Engineer: This site mixes oily helix surfaces with charged side chains and exposed backbone, so a binder has to cover the oily parts while satisfying the polar ones. The target is a bacterial DUF2203 domain-containing protein: MGELIQILQRKRFSLAEAESLLPVIRRITQEAVQDFLILEEKLKRHQHAPDQWKEIEEEIAGVLNHWSEKIFKLGCQPKGIWLVDFDNGKGYYCWRYGDEGIDYFHGYHEGFAGRTAIRR

The starting nanobody, numbered sequentially along its chain, is: QVQLQESGGGLVQAGGSLRLSCAASGSTLRFYNVGWYRQAPGKQRELVAHSIVVGSPEYADSVKGRFTISRDNAKNTVYLQMNSLKPEDTAVYYCNALRTRSSGSVDDYWGQGTQVTVSS

Predicted structure:
Amino acid sequence: MGELIQILQRKRFSLAEAESLLPVIRRITQEAVQDFLILEEKLKRHQHAPDQWKEIEEEIAGVLNHWSEKIFKLGCQPKGIWLVDFDNGKGYYCWRYGDEGIDYFHGYHEGFAGRTAIRR
Amino acid sequence: QVQLQESGGGLVQAGGSLRLSCAASGSTLRFYNVGWYRQAPGKQRELVAHSIVVGSPEYADSVKGRFTISRDNAKNTVYLQMNSLKPEDTAVYYCNALRTRSSGSVDDYWGQGTQVTVSS
């Protein structure tokens, strides 16, 4: 337990800092998305072969763990497929794969569902 | 398309327990982040517990040690076990399932909610 819990203090980001990191985060996430897509299609082809199905699920878990570790190392919080939160001291700037930029914020207790547009 | 149905709410005395269920149809929840949110009258909706596809569950501070989120992938259901209930836990509880597809589009589904009322 706790291998994904980093001993490092979570970094706090200004919007400008989060935006400067986004190209790296987008690239890391794009690679993970492509690996996941291949494995998801493999999973569909083997839906009636339980042993292969379980092996493919383990490969998927590996892709997701690897992505999460890379995001953690940048001081961000991965929030599942494919969400990244940037702690700003009052809540999170929020980026999802497919967002053009870091255009959303949500409070610490609001989750992705509570995110609202950032007014600039 | 995913449809989510919450159940297990009701009236309970303080100190009691309830187990909420979020059953899904239309697709597996295996690759979804699933969260329980709650909203009390006159208050903002808040994240209570979050089952993230990769990593440990996350909990709001106000429920840590009392609530446990769990998954049963075979039944395509996510549970919220609520112990040591307090009057301030009174709210409508909503299940949310969220996933970003490889295309970048978002699957973001909500149930209709189940009322939990804790009397003192």
């Amino acid at each position: 337990m706790g291998e994904l819990i980093q001993i490092l203090q979570r970094k706090r980001f200004s919007l400008a800092e989060a935006e400067s990191l986004l190209p790296v985060i987008r690239r890391i996430t794009q690679e993970a998305v492509q690996d996941f897509l291949i494995l998801e299609e493999k999973l569909k082809r083997h839906q009636h072969a339980p042993d292969q199905w379980k092996e493919i699920e383990e490969e998927i878990a590996g892709v997701l763990n690897h992505w999460s570790e890379k995001i953690f190392k940048l001081g961000c919080q991965p929030k599942g497929i494919w969400l990244v939160d940037f702690d700003n001291g009052k809540g999170y700037y929020c980026w999802r794969y497919g967002d053009e930029g870091i255009d959303y914020f949500h409070g610490y207790h609001e989750g992705f569902a509570g995110r609202t547009a950032i007014r600039r | 398309q995913v449809q989510l149905q919450e159940s297990g709410g009701g009236l309970v005395q303080a100190g009691g327990s309830l187990r909420l269920s979020c059953a899904a149809s239309g697709s597996t929840l295996r690759f979804y982040n699933v969260g329980w949110y709650r909203q009390a009258p006159g208050k903002q909706r808040e994240l209570v517990a979050h089952s993230i596809v990769v990593g440990s569950p996350e909990y709001a501070d106000s429920v840590k040690g009392r609530f446990t989120i769990s998954r049963d992938n075979a039944k395509n259901t996510v549970y919220l076990q609520m112990n040591s209930l307090k009057p301030e836990d009174t709210a409508v509880y909503y299940c949310n399932a969220l996933r970003t597809r490889s295309s970048g589009s978002v699957d973001d589904y909500w149930g209709q909610g189940t009322q939990v009322t804790v009397s003192s």

Analyst: All structures and binding outcomes here are computed predictions, not measurements.

Engineer: What does the first step, F31V, V54I and S102P, do?

Analyst: Predicted affinity decreases sharply, so the start stays. Originally, Phe31 in CDR1 lies against target Phe36, Leu43 and Ile60, Val54 in CDR2 against target Leu64 and Asn65, and Ser102 in CDR3 against target Leu37. The mutant has no reliable placement, leaving the cause unclear.

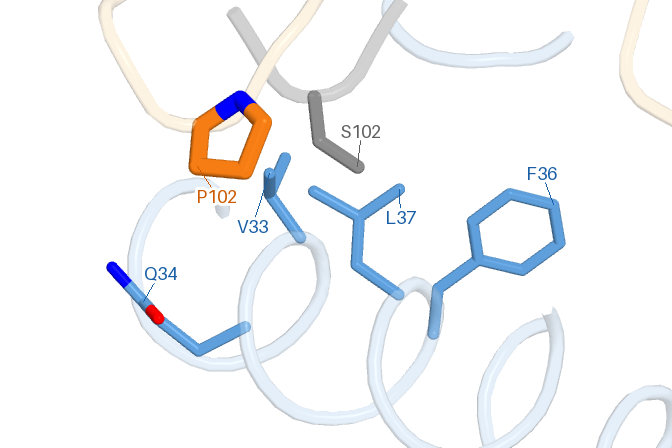
S102P near target Val33, Phe36 and Leu37, with the old side chain gray, the new orange and target residues blue. Dashes in these pictures mark polar contacts in a single prediction; the discussion ignores those that don't recur across predictions.

Engineer: And S105D with V106I, in CDR3?

Analyst: The pair is predicted to strengthen binding and becomes the best design so far. Ile106 keeps valine's contact with target Arg96 and also reaches Phe112, plausibly burying more oily surface. Asp105, like serine, only grazes target Arg96.

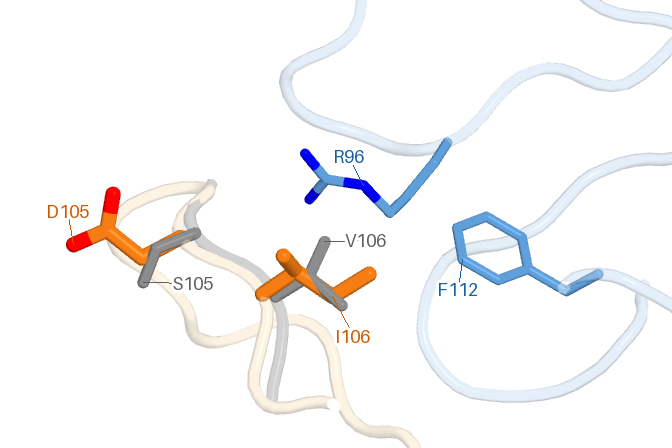
V106I and S105D beside target Arg96 and Phe112.

Engineer: What about N33K and V54A on that design?

Analyst: Computed binding goes down steeply, and both are dropped. In CDR1, Lys33 retains asparagine's hydrogen bond to the backbone of target Lys79 but lies against that like-charged residue, which may be unfavorable. Ala54 still touches target Leu64, while binder Ile52 and Val53 lose their packing on target Lys79 and Ile81.

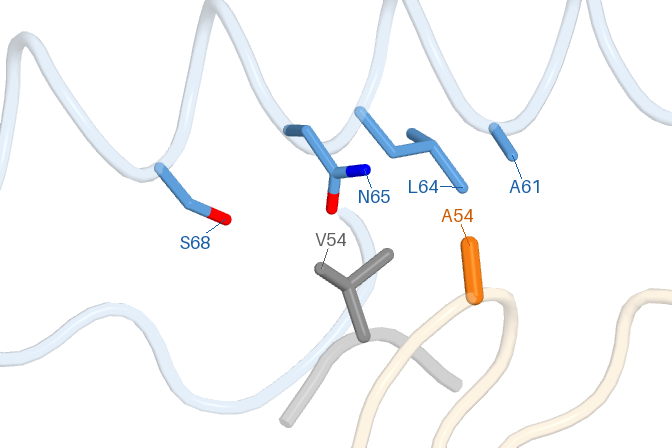
V54A near target Ala61, Leu64 and Asn65.

Engineer: How do I52V and R101S fare?

Analyst: They come out far behind in the prediction and are discarded. Shortening Ile52 in CDR2 leaves it hardly reaching target Lys79, a possible cost. Position 101 in CDR3 only skims the target with either side chain.

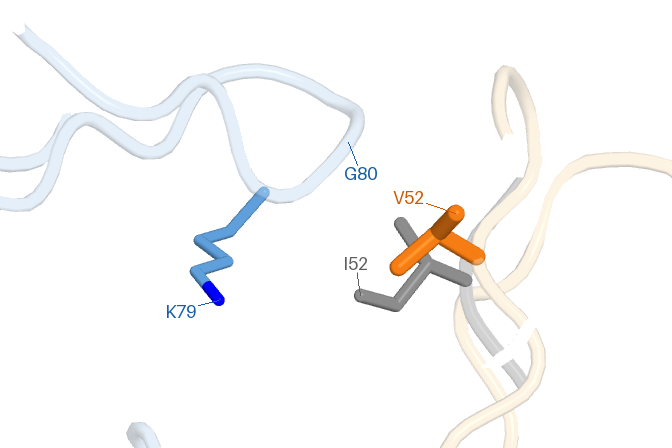
I52V beside target Lys79 and Gly80.

Engineer: Suppose CDR3 takes T100A and I106P.

Analyst: That is predicted to weaken binding greatly, so neither stays. Thr100 pairs its backbone with target Ile81 and touches Trp82, Arg96 and Tyr97; alanine keeps only Trp82. Pro106 loses target Phe112, and binder Gly104 loses its hydrogen bond to target Arg96. Proline's rigid backbone may distort the loop.

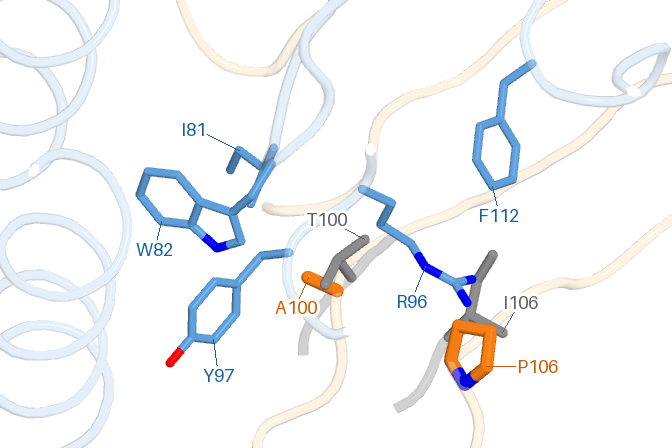
T100A and I106P among target Ile81, Trp82, Arg96, Tyr97 and Phe112.

Engineer: What happens with F31L and Y59F?

Analyst: Predicted affinity is about unchanged, and the best design so far stands. Leu31 keeps target Phe36 and Leu43, trading Ile60 and Ile81 for Glu40, so another hydrophobic side chain seems tolerable in this setting. Position 59 in CDR2 has no lasting contact either way.

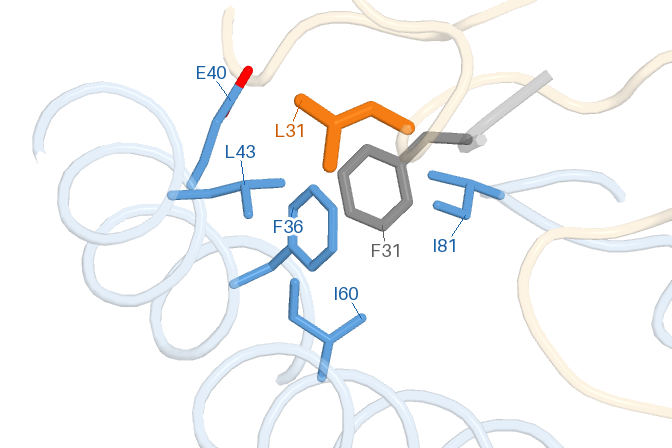
F31L among target Phe36, Glu40, Leu43, Ile60 and Ile81.

Engineer: And L29I, V54F and T100S together?

Analyst: This design is predicted to bind more tightly, and all three carry forward. Where valine touched only target Leu64, Phe54 also reaches Trp67, Ser68, Pro78 and Gly80. The ring's broader coverage is a plausible reason, though nothing isolates it. Ser100 retains target Trp82 and Arg96 but loses Tyr97 and the Ile81 backbone bond. Position 29 in CDR1 stays out of steady contact.

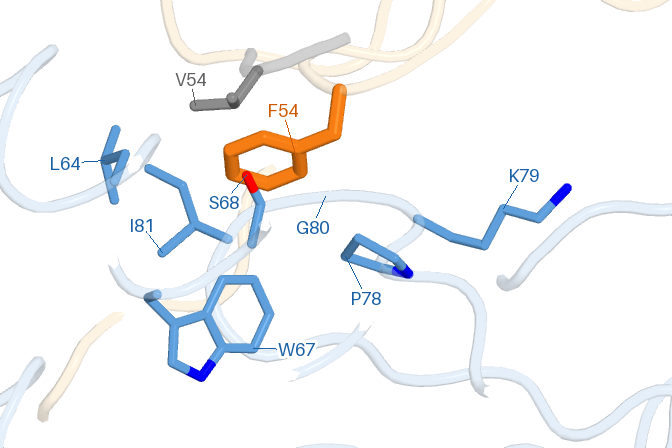
V54F among target Leu64, Trp67, Ser68, Pro78 and Gly80.

Engineer: From there, what do R30G, F31Y and S102T give?

Analyst: Computed binding goes down, and they are set aside. Gly30 in CDR1 gives up arginine's salt bridges to target Glu57 and Glu58, probably a cost beside this acidic helix. Tyr31 exchanges target Glu57 and Ala61 for Phe36 and Ile81, while Thr102 moves from target Leu37 to Val33 and Phe36.

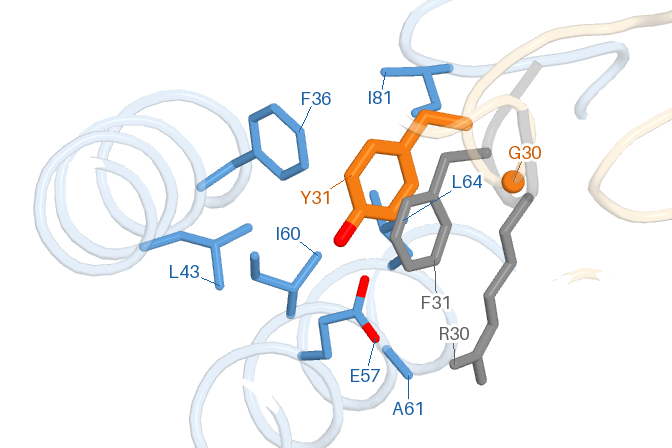
F31Y and R30G near target Phe36, Glu57, Ile60 and Leu64.

Engineer: What about larger rings, F31W and F54W?

Analyst: They are predicted to weaken binding, so both phenylalanines remain. Trp54 gains a hydrogen bond to target Asn65 but keeps only Leu64 of its packing partners. Trp31 swaps target Glu57 and Ala61 for Ile81. The bulkier rings may fit less well.

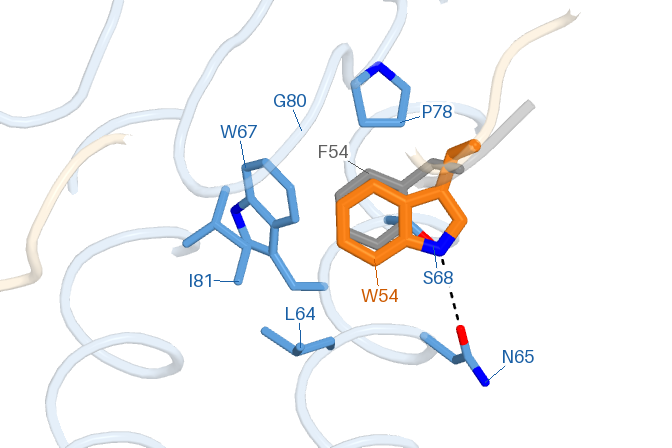
F54W near target Leu64, Asn65, Trp67 and Pro78.

Engineer: How does F31L do alongside S102D?

Analyst: Predicted affinity decreases markedly, and the pair is dropped. Asp102 adds a hydrogen bond to target Trp82, but puts negative charge against oily Val33, Phe36 and Leu37, close to Glu40. Burial and repulsion could both hurt. Leu31 seemed tolerable earlier, but here it leaves the helix bearing target Ile60 for Phe36 and Ile81, so it may contribute.

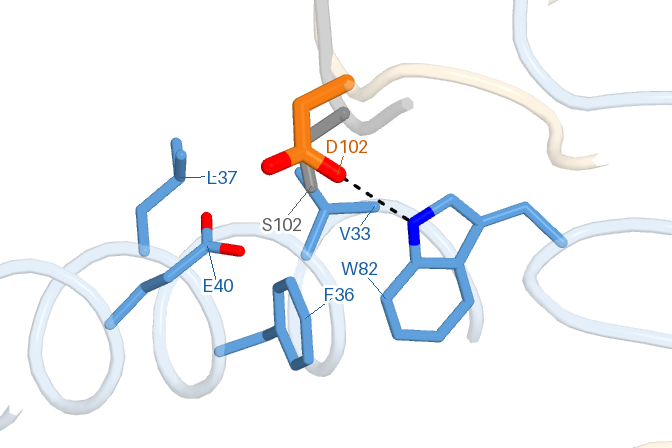
S102D among target Val33, Phe36, Leu37, Glu40 and Trp82.

Engineer: And aromatics in CDR3: R99Y, R101F and D105Y?

Analyst: Computed binding goes far down; none is kept. Tyr99 replaces arginine's salt bridge to target Glu40 with a hydrogen bond and loses Phe36, suggesting that the positive charge matters. The rings at 101 and 105 merely brush the target, offering little in return.

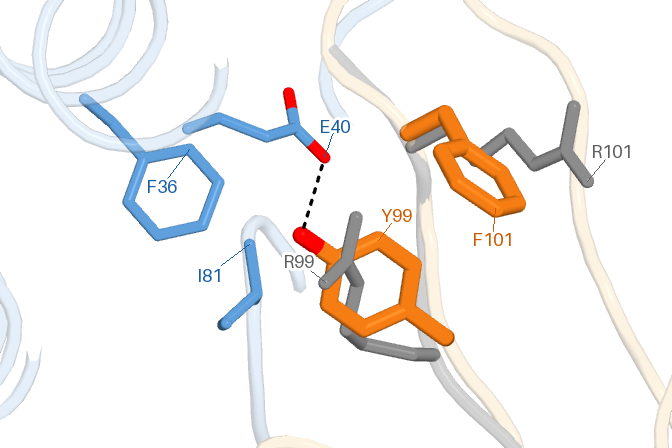
R99Y and R101F near target Phe36, Glu40 and Ile81.

Engineer: What follows from Y59H and L98A?

Analyst: The pair comes out behind in the prediction and is discarded. Ala98 in CDR3 loses leucine's packing against target Phe112, and His59 lacks the backbone hydrogen bond that Tyr59 now makes to target His109. Either loss could matter.

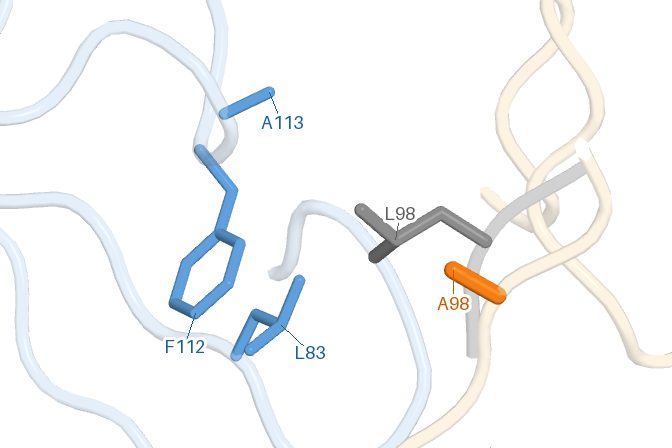
L98A near target Leu83, Phe112 and Ala113.

Engineer: What about V53P and E58D, in CDR2?

Analyst: Predicted affinity increases, making this the best design so far. Pro53 rests on target Ile81, where valine had no steady contact, and the shorter Asp58 preserves the salt bridge to target Lys79. The nanobody shifts, returning its Phe31 to target Phe36 and Leu43, while its Arg30 lets go of target Glu58. Proline may steady the loop, but the two effects cannot be separated.

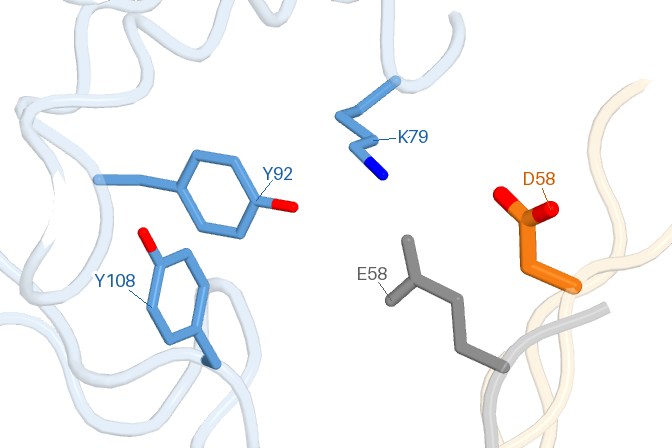
E58D near target Lys79, Tyr92 and Tyr108.

Engineer: And H50R with G104T on that background?

Analyst: The result is predicted to bind more weakly, so both are dropped. Arg50 in CDR2 touches target Lys79 as histidine did, but brings a positive charge that probably repels it. Thr104 in CDR3 loses glycine's backbone hydrogen bond to target Arg96.

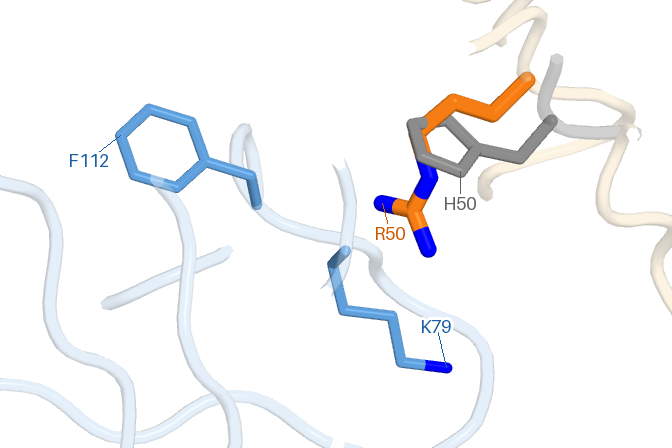
H50R beside target Lys79 and Phe112.

Engineer: How do F54L and L98F compare?

Analyst: They come out far behind in the prediction, and neither stays. Leu54 retains target Ala61 and Leu64, and Phe98 adds target Leu83 to Phe112, so these contacts don't explain the drop. Elsewhere, framework Tyr37 loses target Gly111 and its bond to the Phe112 backbone, perhaps through crowding.

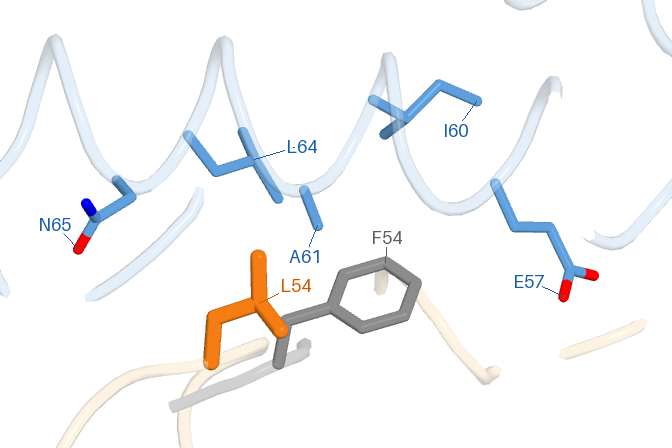
F54L near target Ile60, Ala61 and Leu64.

Engineer: What do I52L and S102F do?

Analyst: They are predicted to weaken binding substantially and are not kept. Leu52 adds target Lys79 to Gly80. Phe102 adds target Val33 to Leu37, plus a backbone hydrogen bond to Tyr97. Yet binder Tyr37 again loses target Gly111 and Phe112, so local gains may come at the expense of overall fit.

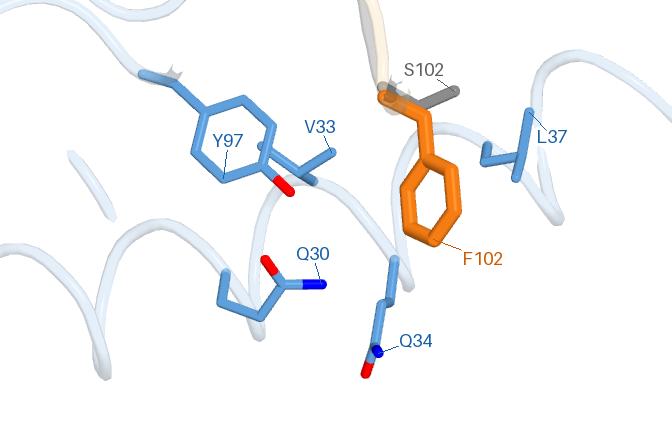
S102F near target Val33, Leu37 and Tyr97.

Engineer: Which design is best overall?

Analyst: The one combining L29I, V53P, V54F, E58D, T100S, S105D and V106I. It is predicted to bind far more tightly than the start, with a confidently modelled interface: QVQLQESGGGLVQAGGSLRLSCAASGSTIRFYNVGWYRQAPGKQRELVAHSIPFGSPDYADSVKGRFTISRDNAKNTVYLQMNSLKPEDTAVYYCNALRSRSSGDIDDYWGQGTQVTVSS

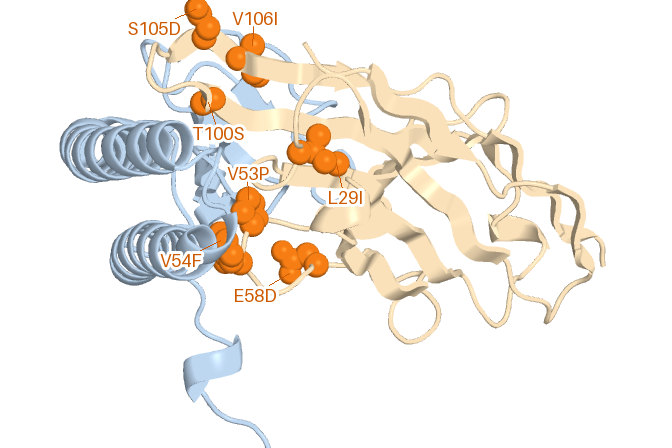
The final complex, with the target pale blue, the binder pale orange and side chains that differ from the start as orange spheres.

Engineer: So what does this target want from a binder?

Analyst: The predictions favor well-fitted hydrophobic side chains: Phe31 against target Phe36, Leu43 and Ile60; Phe54 against target Ala61 and Leu64; Ile52 and Pro53 over target Gly80 and Ile81; and Leu98 and Ile106 on target Phe112.

They also favor complementary charges, with binder Arg30, Arg99 and Asp58 meeting target Glu57, Glu40 and Lys79, respectively. Binder Asn33 and Ser100 bond to the backbone of target Ile81, Gly104 bonds to target Arg96, and framework Tyr37 and Leu47 hold the target loop from His109 to Ala113.

They disfavor positive charge beside target Lys79, negative charge near target Glu40, tryptophans at binder 31 and 54, and replacing the small Ser102 or Gly104. Because mutations come in groups, these preferences for single positions remain inferences.